# Side-chain replacements in a minibinder against a DUF4258 domain-containing protein

The site on this *Dactylosporangium* DUF4258 domain-containing protein posed a problem of mixed chemistry. Its helices presented hydrophobic side chains beside acidic ones, while its loops mixed charged and aromatic groups. A binder had to cover nonpolar surface without stranding a charge away from water or a partner.

Target sequence: MVCYLPAVFPDPDPPVKPADCAALAERLVTLPFPPAATAADDWIIGRATSGPDRHFAPIAASEVLEDAPAERWTKAQDRLERRLLEVVQSLTAAWGPSQIHSFAPDFDRIIAGQAVRPVVEDITLFAYGHHANVWHRSGRTVCVVLGQLDKHYPIVLMIAVTAEPLGDGFADFRSRDDRTE

Starting 66-residue minibinder: MDLFDFFLDFLEEMKRLKDELSKEELKERFEDFLEEFIRKERERGGDSEVPVVKVRWVFRKAFGVV

The predicted pose of the binder on its target:
């Protein structure tokens, strides 16, 4: 017997149009990091969260689809993937092309039980495909991240701003032609 | 039912019971669940390390423990 509880999550933050994402990202790049987290990990349900090392700003989220047919899951993910591309285009128009950061090395560290910074762990384990579009702005790192905690939670597209660089995940992209000759 | 659905059923049960269980009791329930989860994953021939990391992280985000 399953005692089904209704979804008790607060509503996600209102969606942000792709055309407005550059202005949002510029605000987050200048916004001081608070000394303690402003809320628990509400970004997993589509609500903005800040802390000493991060600003996580969801800009779109799906409904909770845990009981939905697979077609509805696919449609929601496809919709958000299209939104991701539009956001990346908007930021590219404002800031130039992104770099693609791979979290595969951080994933390997996490699996091996090695220390990884909490913000890197959260993005690594949340992001579909373990990669993200990344820009470096004013000493901060800006990521566009699409992911989901699990099927009981919304799919979330967010702008994630980190206080520190993400680390060595760029080695495959930056160094392959420059260093070995 | 795939193995991650087994975890999600456990997660729903713990959400239902969260006001009745202390953080220590939630942790104990998770560790008991994890032993069975690892056993089931190995019976399926899977590598338990990747799924264990994921389910622990999800549980931690949901309950703030483990």
């Amino acid at each position: 017997m399953v005692c089904y509880l209704p979804a008790v999550f607060p509503d996600p933050d209102p969606p942000v149009k792709p055309a407005d994402c550059a202005a949002l990202a510029e605000r987050l790049v200048t916004l001081p990091f608070p000394p303690a987290a402003t809320a628990a990990d509400d970004w997993i349900i589509g609500r903005a969260t800040s802390g000493p090392d991060r600003h996580f700003a969801p800009i779109a989220a799906s409904e909770v689809l845990e009981d939905a047919p697979a077609e509805r899951w696919t449609k929601a993910q496809d919709r958000l993937e299209r939104r991701l591309l539009e956001v990346v285009q908007s930021l590219t128009a404002a800031w130039g092309p992104s770099q693609i950061h791979s979290f595969a090395p951080d994933f390997d560290r996490i699996i091996a039980g090695q220390a990884v910074r909490p913000v890197v762990e959260d993005i690594t384990l949340f992001a579909y495909g373990h990669h993200a579009n990344v820009w470096h702005r004013s000493g901060r790192t800006v990521c566009v991240v699409l992911g989901q905690l699990d099927k009981h939670y919304p799919i979330v597209l967010m702008i994630a701003v980190t206080a520190e660089p993400l680390g060595d995940g760029f080695a495959d992209f930056r160094s392959r032609d420059d260093r070995t000759e | 039912m795939d193995l991650f659905d087994f975890f999600l059923d456990f997660l729903e049960e713990m959400k239902r019971l969260k006001d009745e269980l202390s953080k220590e009791e939630l942790k104990e329930r998770f560790e008991d669940f994890l032993e069975e989860f690892i056993r089931k994953e190995r019976e399926r021939g899977g590598d338990s390390e990747v799924p264990v990391v994921k389910v622990r992280w999800v549980f931690r985000k949901a309950f703030g423990v483990v």

The starting binder laid helix 1 against the target loop spanning D150 to Y153. Helix 3 covered the target's I111, L125 and L149 and formed salt bridges with its D41, E121 and D122.

All structures and binding effects were computed, with designs judged by a model's score for the interface, and nothing was measured. Each step made one or more replacements in the parent, the best design up to that point.

## 1. Positions 31 and 62

Replacing E with L at position 31 and A with Q at position 62 gave a better predicted binder, which became the parent. Position 31, in helix 2, made no stable target contact with either side chain. In helix 3, A62 had grazed the target's Y153, whereas the longer, polar Q62 grazed its D41.

The pose shifted, bringing binder F4 against target Y153 and binder D5 against target H152. D5 lost its salt bridge to target K151, helix 3 gave up some packing, and binder K61 came near the like-charged target R54. Neither replacement could be credited alone.

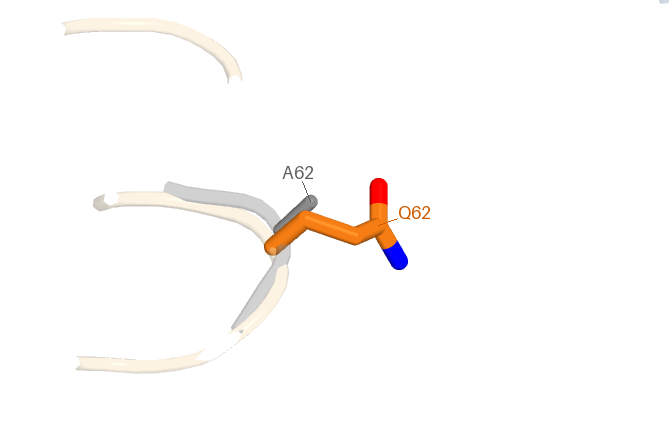
A to Q at position 62, with the old binder laid onto the new pose and no target residue close enough to draw; close-ups show old side chains in gray, new ones in orange and target residues in blue. Only one of the repeated predictions is pictured each time, with dashes for its possible hydrogen bonds; some don't hold up in repeat predictions, and the text doesn't count them.

## 2. Position 57

W to Y at position 57 was superior by the score and was carried forward. In helix 3, W57 had packed against the target's W43, E121, D122, L125 and L149 and hydrogen-bonded to D122. Y57 kept all of these except the W43 contact. Its smaller ring may have fitted more easily beside the leucines while still offering a donor to the acid.

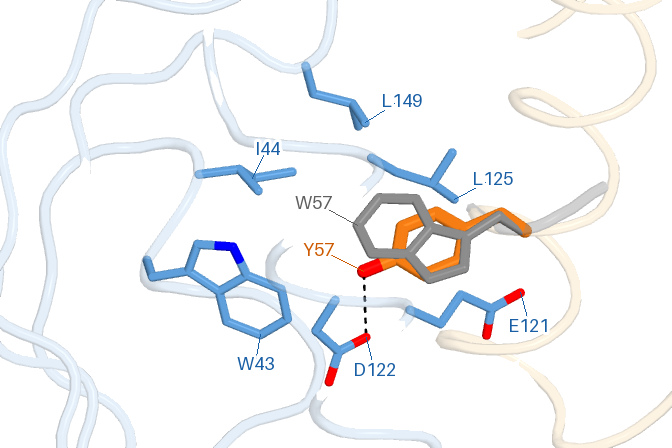
W to Y at position 57, with target W43, I44, E121, D122, L125 and L149.

## 3. Position 52

V to A at position 52 left the score essentially unchanged, so the parent stayed. Neither side chain held a contact with the target, which probably explains why this helix 3 position tolerated the trimming.

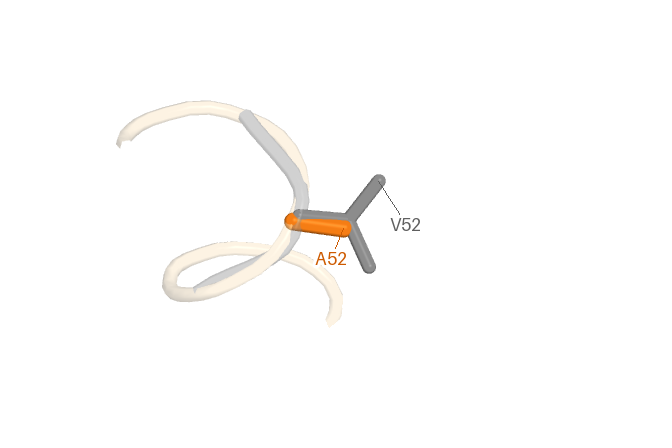
V to A at position 52, with no target residue close enough to draw.

## 4. Positions 4 and 57

Combining F to Y at position 4 with Y to R at position 57 produced a much poorer predicted binder, and the parent was kept. The variant could not be placed reliably on the target. In helix 1, F4 had rested against the target's D150, H152 and Y153, and tyrosine added a hydroxyl to that ring. Arginine could in principle pair with target E121 or D122, but it removed the ring that Y57 had laid against the leucines. Either replacement might have been responsible.

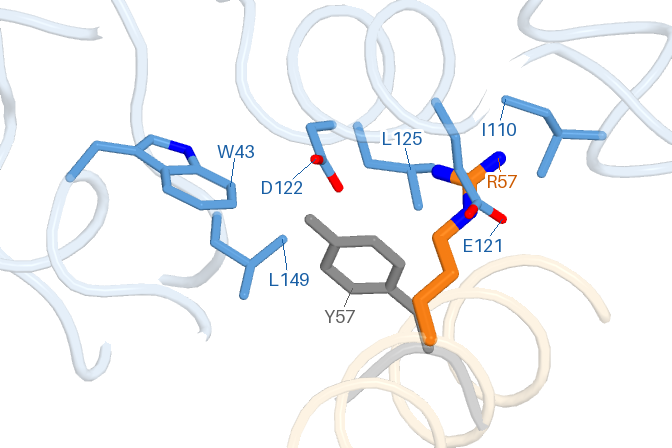
Y to R at position 57, with the variant laid onto the parent's pose beside target W43, I110, E121, D122, L125 and L149.

## 5. Position 4

F to E at position 4 was expected to reduce affinity sharply and was dropped. Where F4 had covered the target's D150, H152 and Y153, E4 touched K151 and H152 and formed a salt bridge with K151. The pose shifted, and binder D5 lost its packing and hydrogen bond with H152. The new ion pair, even with another between binder K61 and target D41, apparently could not make up for the ring.

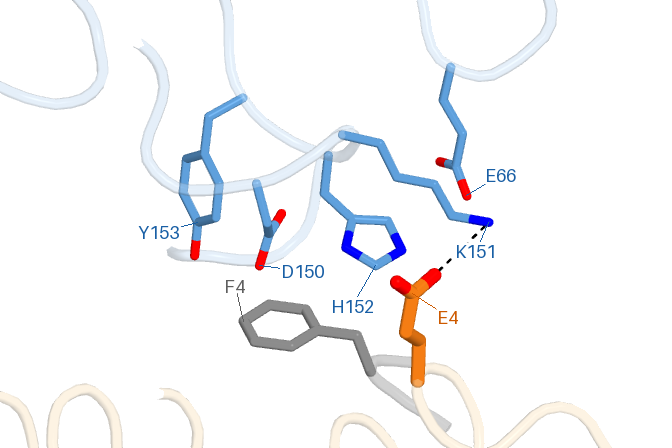
F to E at position 4, with target E66, D150, K151, H152 and Y153.

## 6. Positions 2 and 58

With D to E at position 2 and V to E at position 58, the design was far inferior by the score and was discarded. No dependable pose emerged. D2, in the binder's N-terminal loop, had formed a salt bridge with target K151 and packed against H152; glutamate kept the charge but lengthened its reach. V58, in helix 3, had brushed target L149, so an acid there may have faced nonpolar surface. The two effects could not be separated.

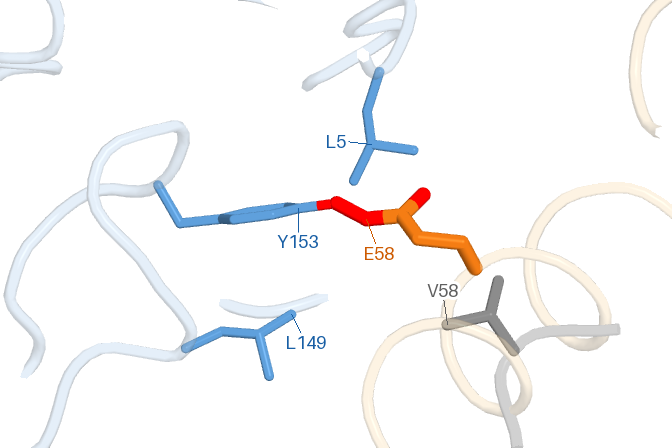
V to E at position 58, with target L5, L149 and Y153.

## 7. Position 4

F to K at position 4 made a much poorer predicted binder and was not retained. Although lysine might have paired with target D150, K4 found no lasting contact, and the binder adopted a different pose. Both charges had now fared badly here, suggesting that the ring's packing on target D150, H152 and Y153 helped hold helix 1 in place.

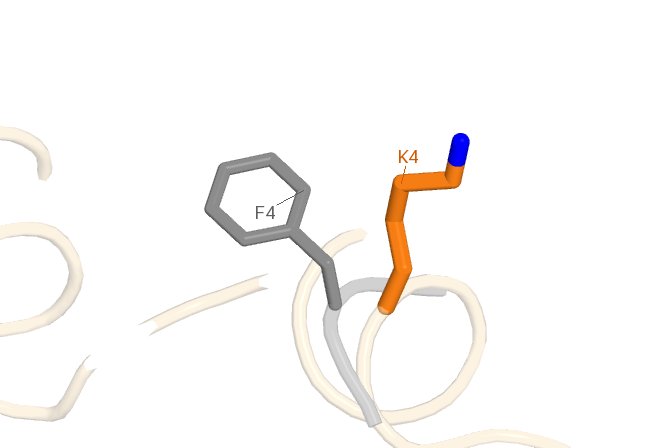
F to K at position 4, with the old binder laid onto the new pose and no target residue close enough to draw.

## 8. Positions 2 and 4

D to S at position 2 together with F to Y at position 4 was expected to reduce affinity greatly, leaving the parent in place. The short, neutral S2 lost the contacts that D2 had made with target K151 and H152. The binder's new tyrosine still packed against target D150 and H152 but missed Y153, and the shifted pose separated binder D5 from H152. Both variants with tyrosine at position 4 carried a second replacement, so the cost of the hydroxyl alone remained unknown.

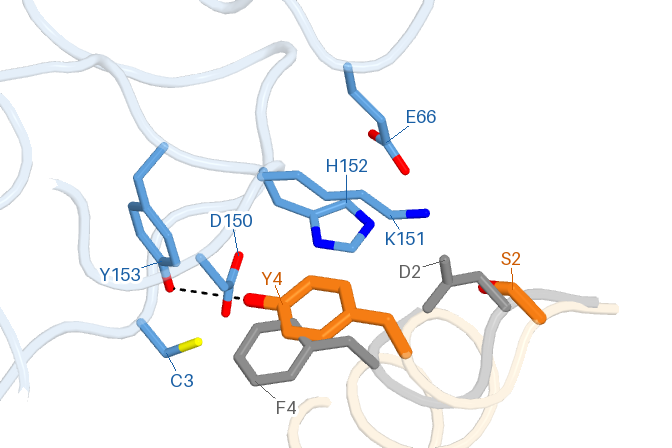
F to Y at position 4 and D to S at position 2, with target C3, E66, D150, K151, H152 and Y153.

## 9. Positions 4 and 49

The pairing of F to H at position 4 and E to A at position 49 was far inferior by the score and was set aside. Its pose was too uncertain for contacts to be assigned. Histidine offered the target loop a smaller, more polar ring than F4, while E49, in helix 3, had only skimmed target I111. Position 4 seemed the likelier cause, though this pair could not establish it.

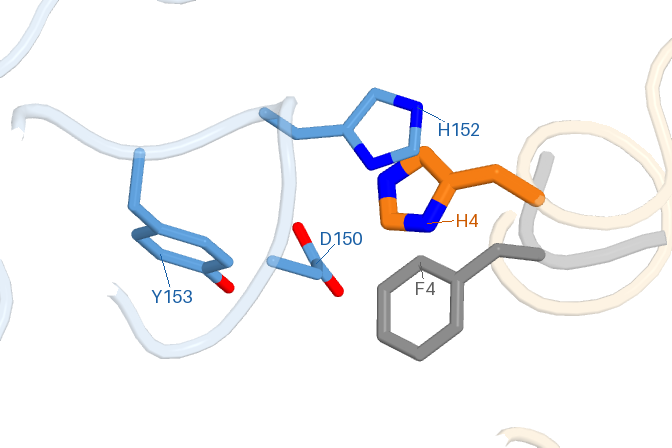
F to H at position 4, with target D150, H152 and Y153.

## 10. Positions 4 and 61

A much poorer predicted binder resulted from F to V at position 4 and K to Q at position 61, and neither was kept. The complex had no reliable pose. Valine removed the ring facing the target's D150, H152 and Y153. In helix 3, neutral glutamine ended the like-charge encounter with target R54 but also ruled out the salt bridge from K61 to target D122. The lost ring and the lost bridge could each have contributed.

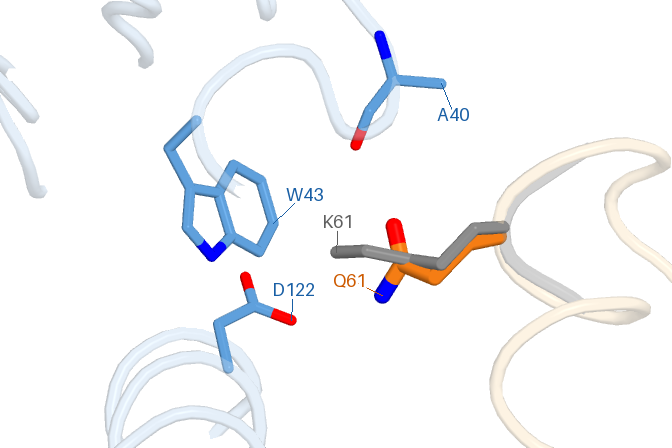
K to Q at position 61, with the variant laid onto the parent's pose beside target A40, W43 and D122.

## 11. Positions 5 and 58

D to Y at position 5 and V to T at position 58 were together expected to reduce affinity substantially and were rejected. D5, in helix 1, had packed against and hydrogen-bonded to target H152 despite lying near the acidic target E66. Y5 made those interactions with E66 instead, and T58 met target C3 rather than brushing L149.

As the pose shifted, binder L8 left H152 and binder Q62 lost a hydrogen bond to target D41, though binder D2 gained one to H152. Relieving the repulsion may have been worth less than the original arrangement, but neither replacement was tested alone.

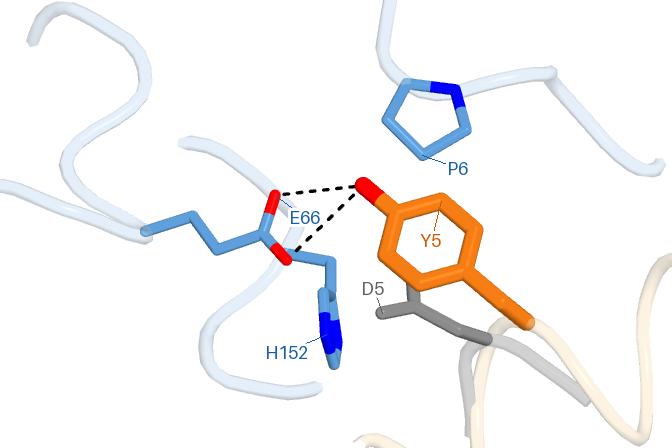
D to Y at position 5, with target P6, E66 and H152.

## 12. Positions 8 and 19

The variant with L to M at position 8 and D to P at position 19 was far inferior by the score and went no further. L8 had packed against target H152, which the more flexible M8 hardly reached. Position 19 made no stable target contact before or after, but proline lacks a backbone NH and could have distorted helix 1. Either change might have driven the shift in pose, which cost binder F4 its packing on target Y153 and binder D5 its packing on H152.

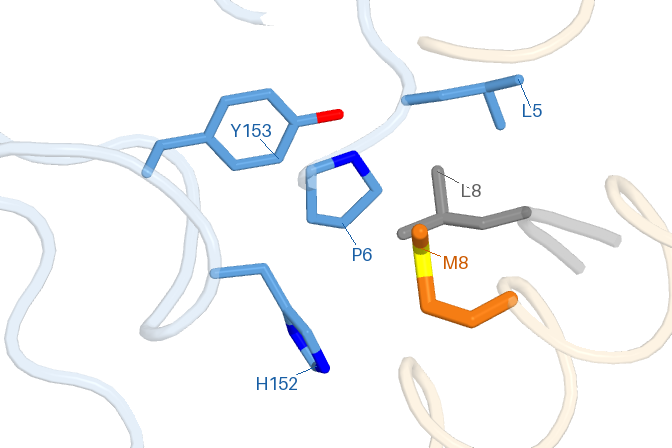
L to M at position 8, with target L5, P6, H152 and Y153.

## 13. Position 4

F to I at position 4 yielded a much poorer predicted binder, so the parent stood. I4 retained contact with target H152 but lost D150 and Y153. The pose shifted, and binder D5 no longer packed against H152. Hydrophobicity alone thus seemed insufficient: a branched side chain probably could not span the loop as the flat phenyl ring had.

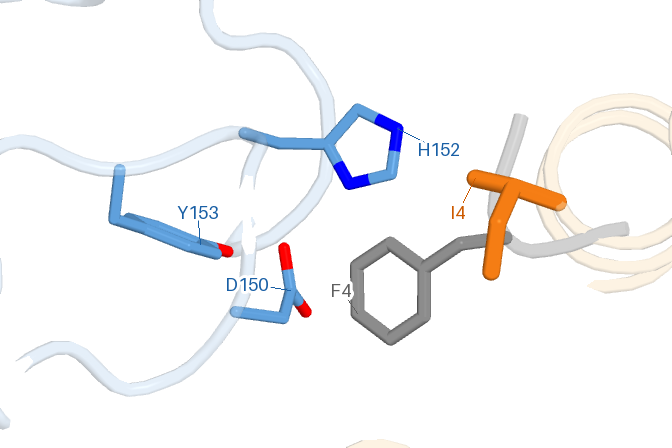
F to I at position 4, with target D150, H152 and Y153.

## 14. Positions 40 and 51

K to E at position 40 with P to E at position 51 was expected to enhance affinity, and this design became the parent. Position 40, in helix 2, held no target contact in either form. P51 had held none either, and E51 sat near target D150, a like charge, so the contacts did not explain the gain. Removing proline may have steadied helix 3, but the contribution of each replacement was unresolved.

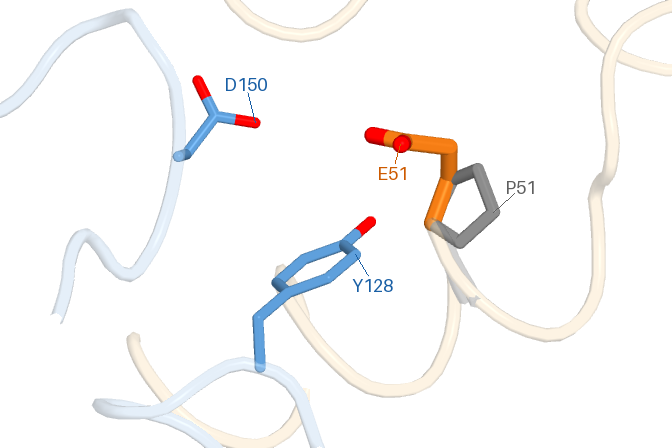
P to E at position 51, with target Y128 and D150.

## 15. Position 57

Y to M at position 57 was far inferior by the score and was not adopted. M57 still packed against the target's L125 and L149 but lost the contacts with E121 and D122, including the hydrogen bond. Binder V53 also came away from target I111. Methionine seemingly served only the nonpolar part of a site where tyrosine and tryptophan had each supplied both a ring and a donor.

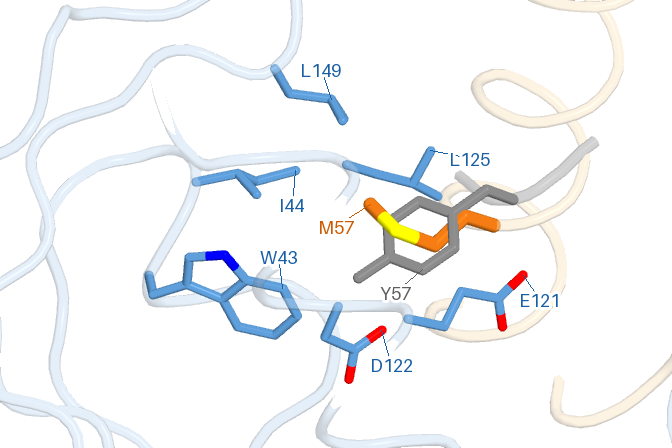
Y to M at position 57, with target W43, I44, E121, D122, L125 and L149.

## The resulting design

The best design came from step 14 and carried L31, E40, E51, Y57 and Q62. It was a much better predicted binder than the start, with a confidently modelled interface.

Final sequence: MDLFDFFLDFLEEMKRLKDELSKEELKERFLDFLEEFIREERERGGDSEVEVVKVRYVFRKQFGVV

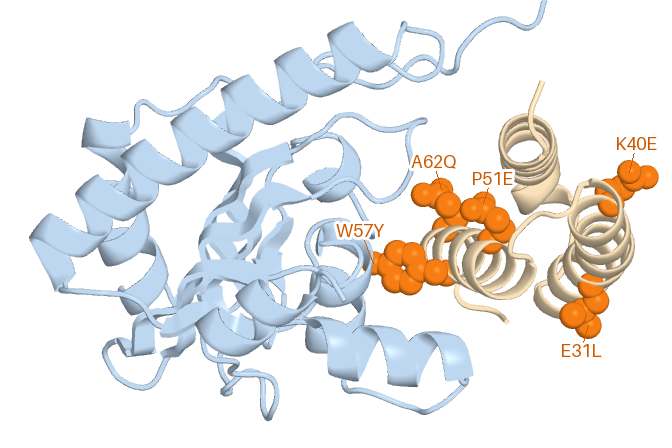
The final complex, with the target in pale blue, the binder in pale orange and side chains that differ from the start as orange spheres.

## What the target wanted from a binder

The predictions favored two aromatic anchors. Binder position 4 did best with phenylalanine against the target's D150, H152 and Y153. Position 57 did best with tyrosine, ahead of tryptophan, packing against the target's L125 and L149 while hydrogen-bonding to D122.

Around these anchors, the best model used binder D2, D5 and L8 to hold target H152, and E49, V50 and V53 to cover target I111. Binder K54, R60 and K61 paired with target D150, E121 and D122 respectively, and binder Q62 hydrogen-bonded to target D41. These supporting residues were either untested or changed only alongside others, so the evidence for each was weaker.

The predictions argued most clearly against glutamate, lysine or isoleucine at position 4 and methionine at position 57. They also counselled against giving up an anchor's ring for a salt bridge, or disturbing the cluster around target H152.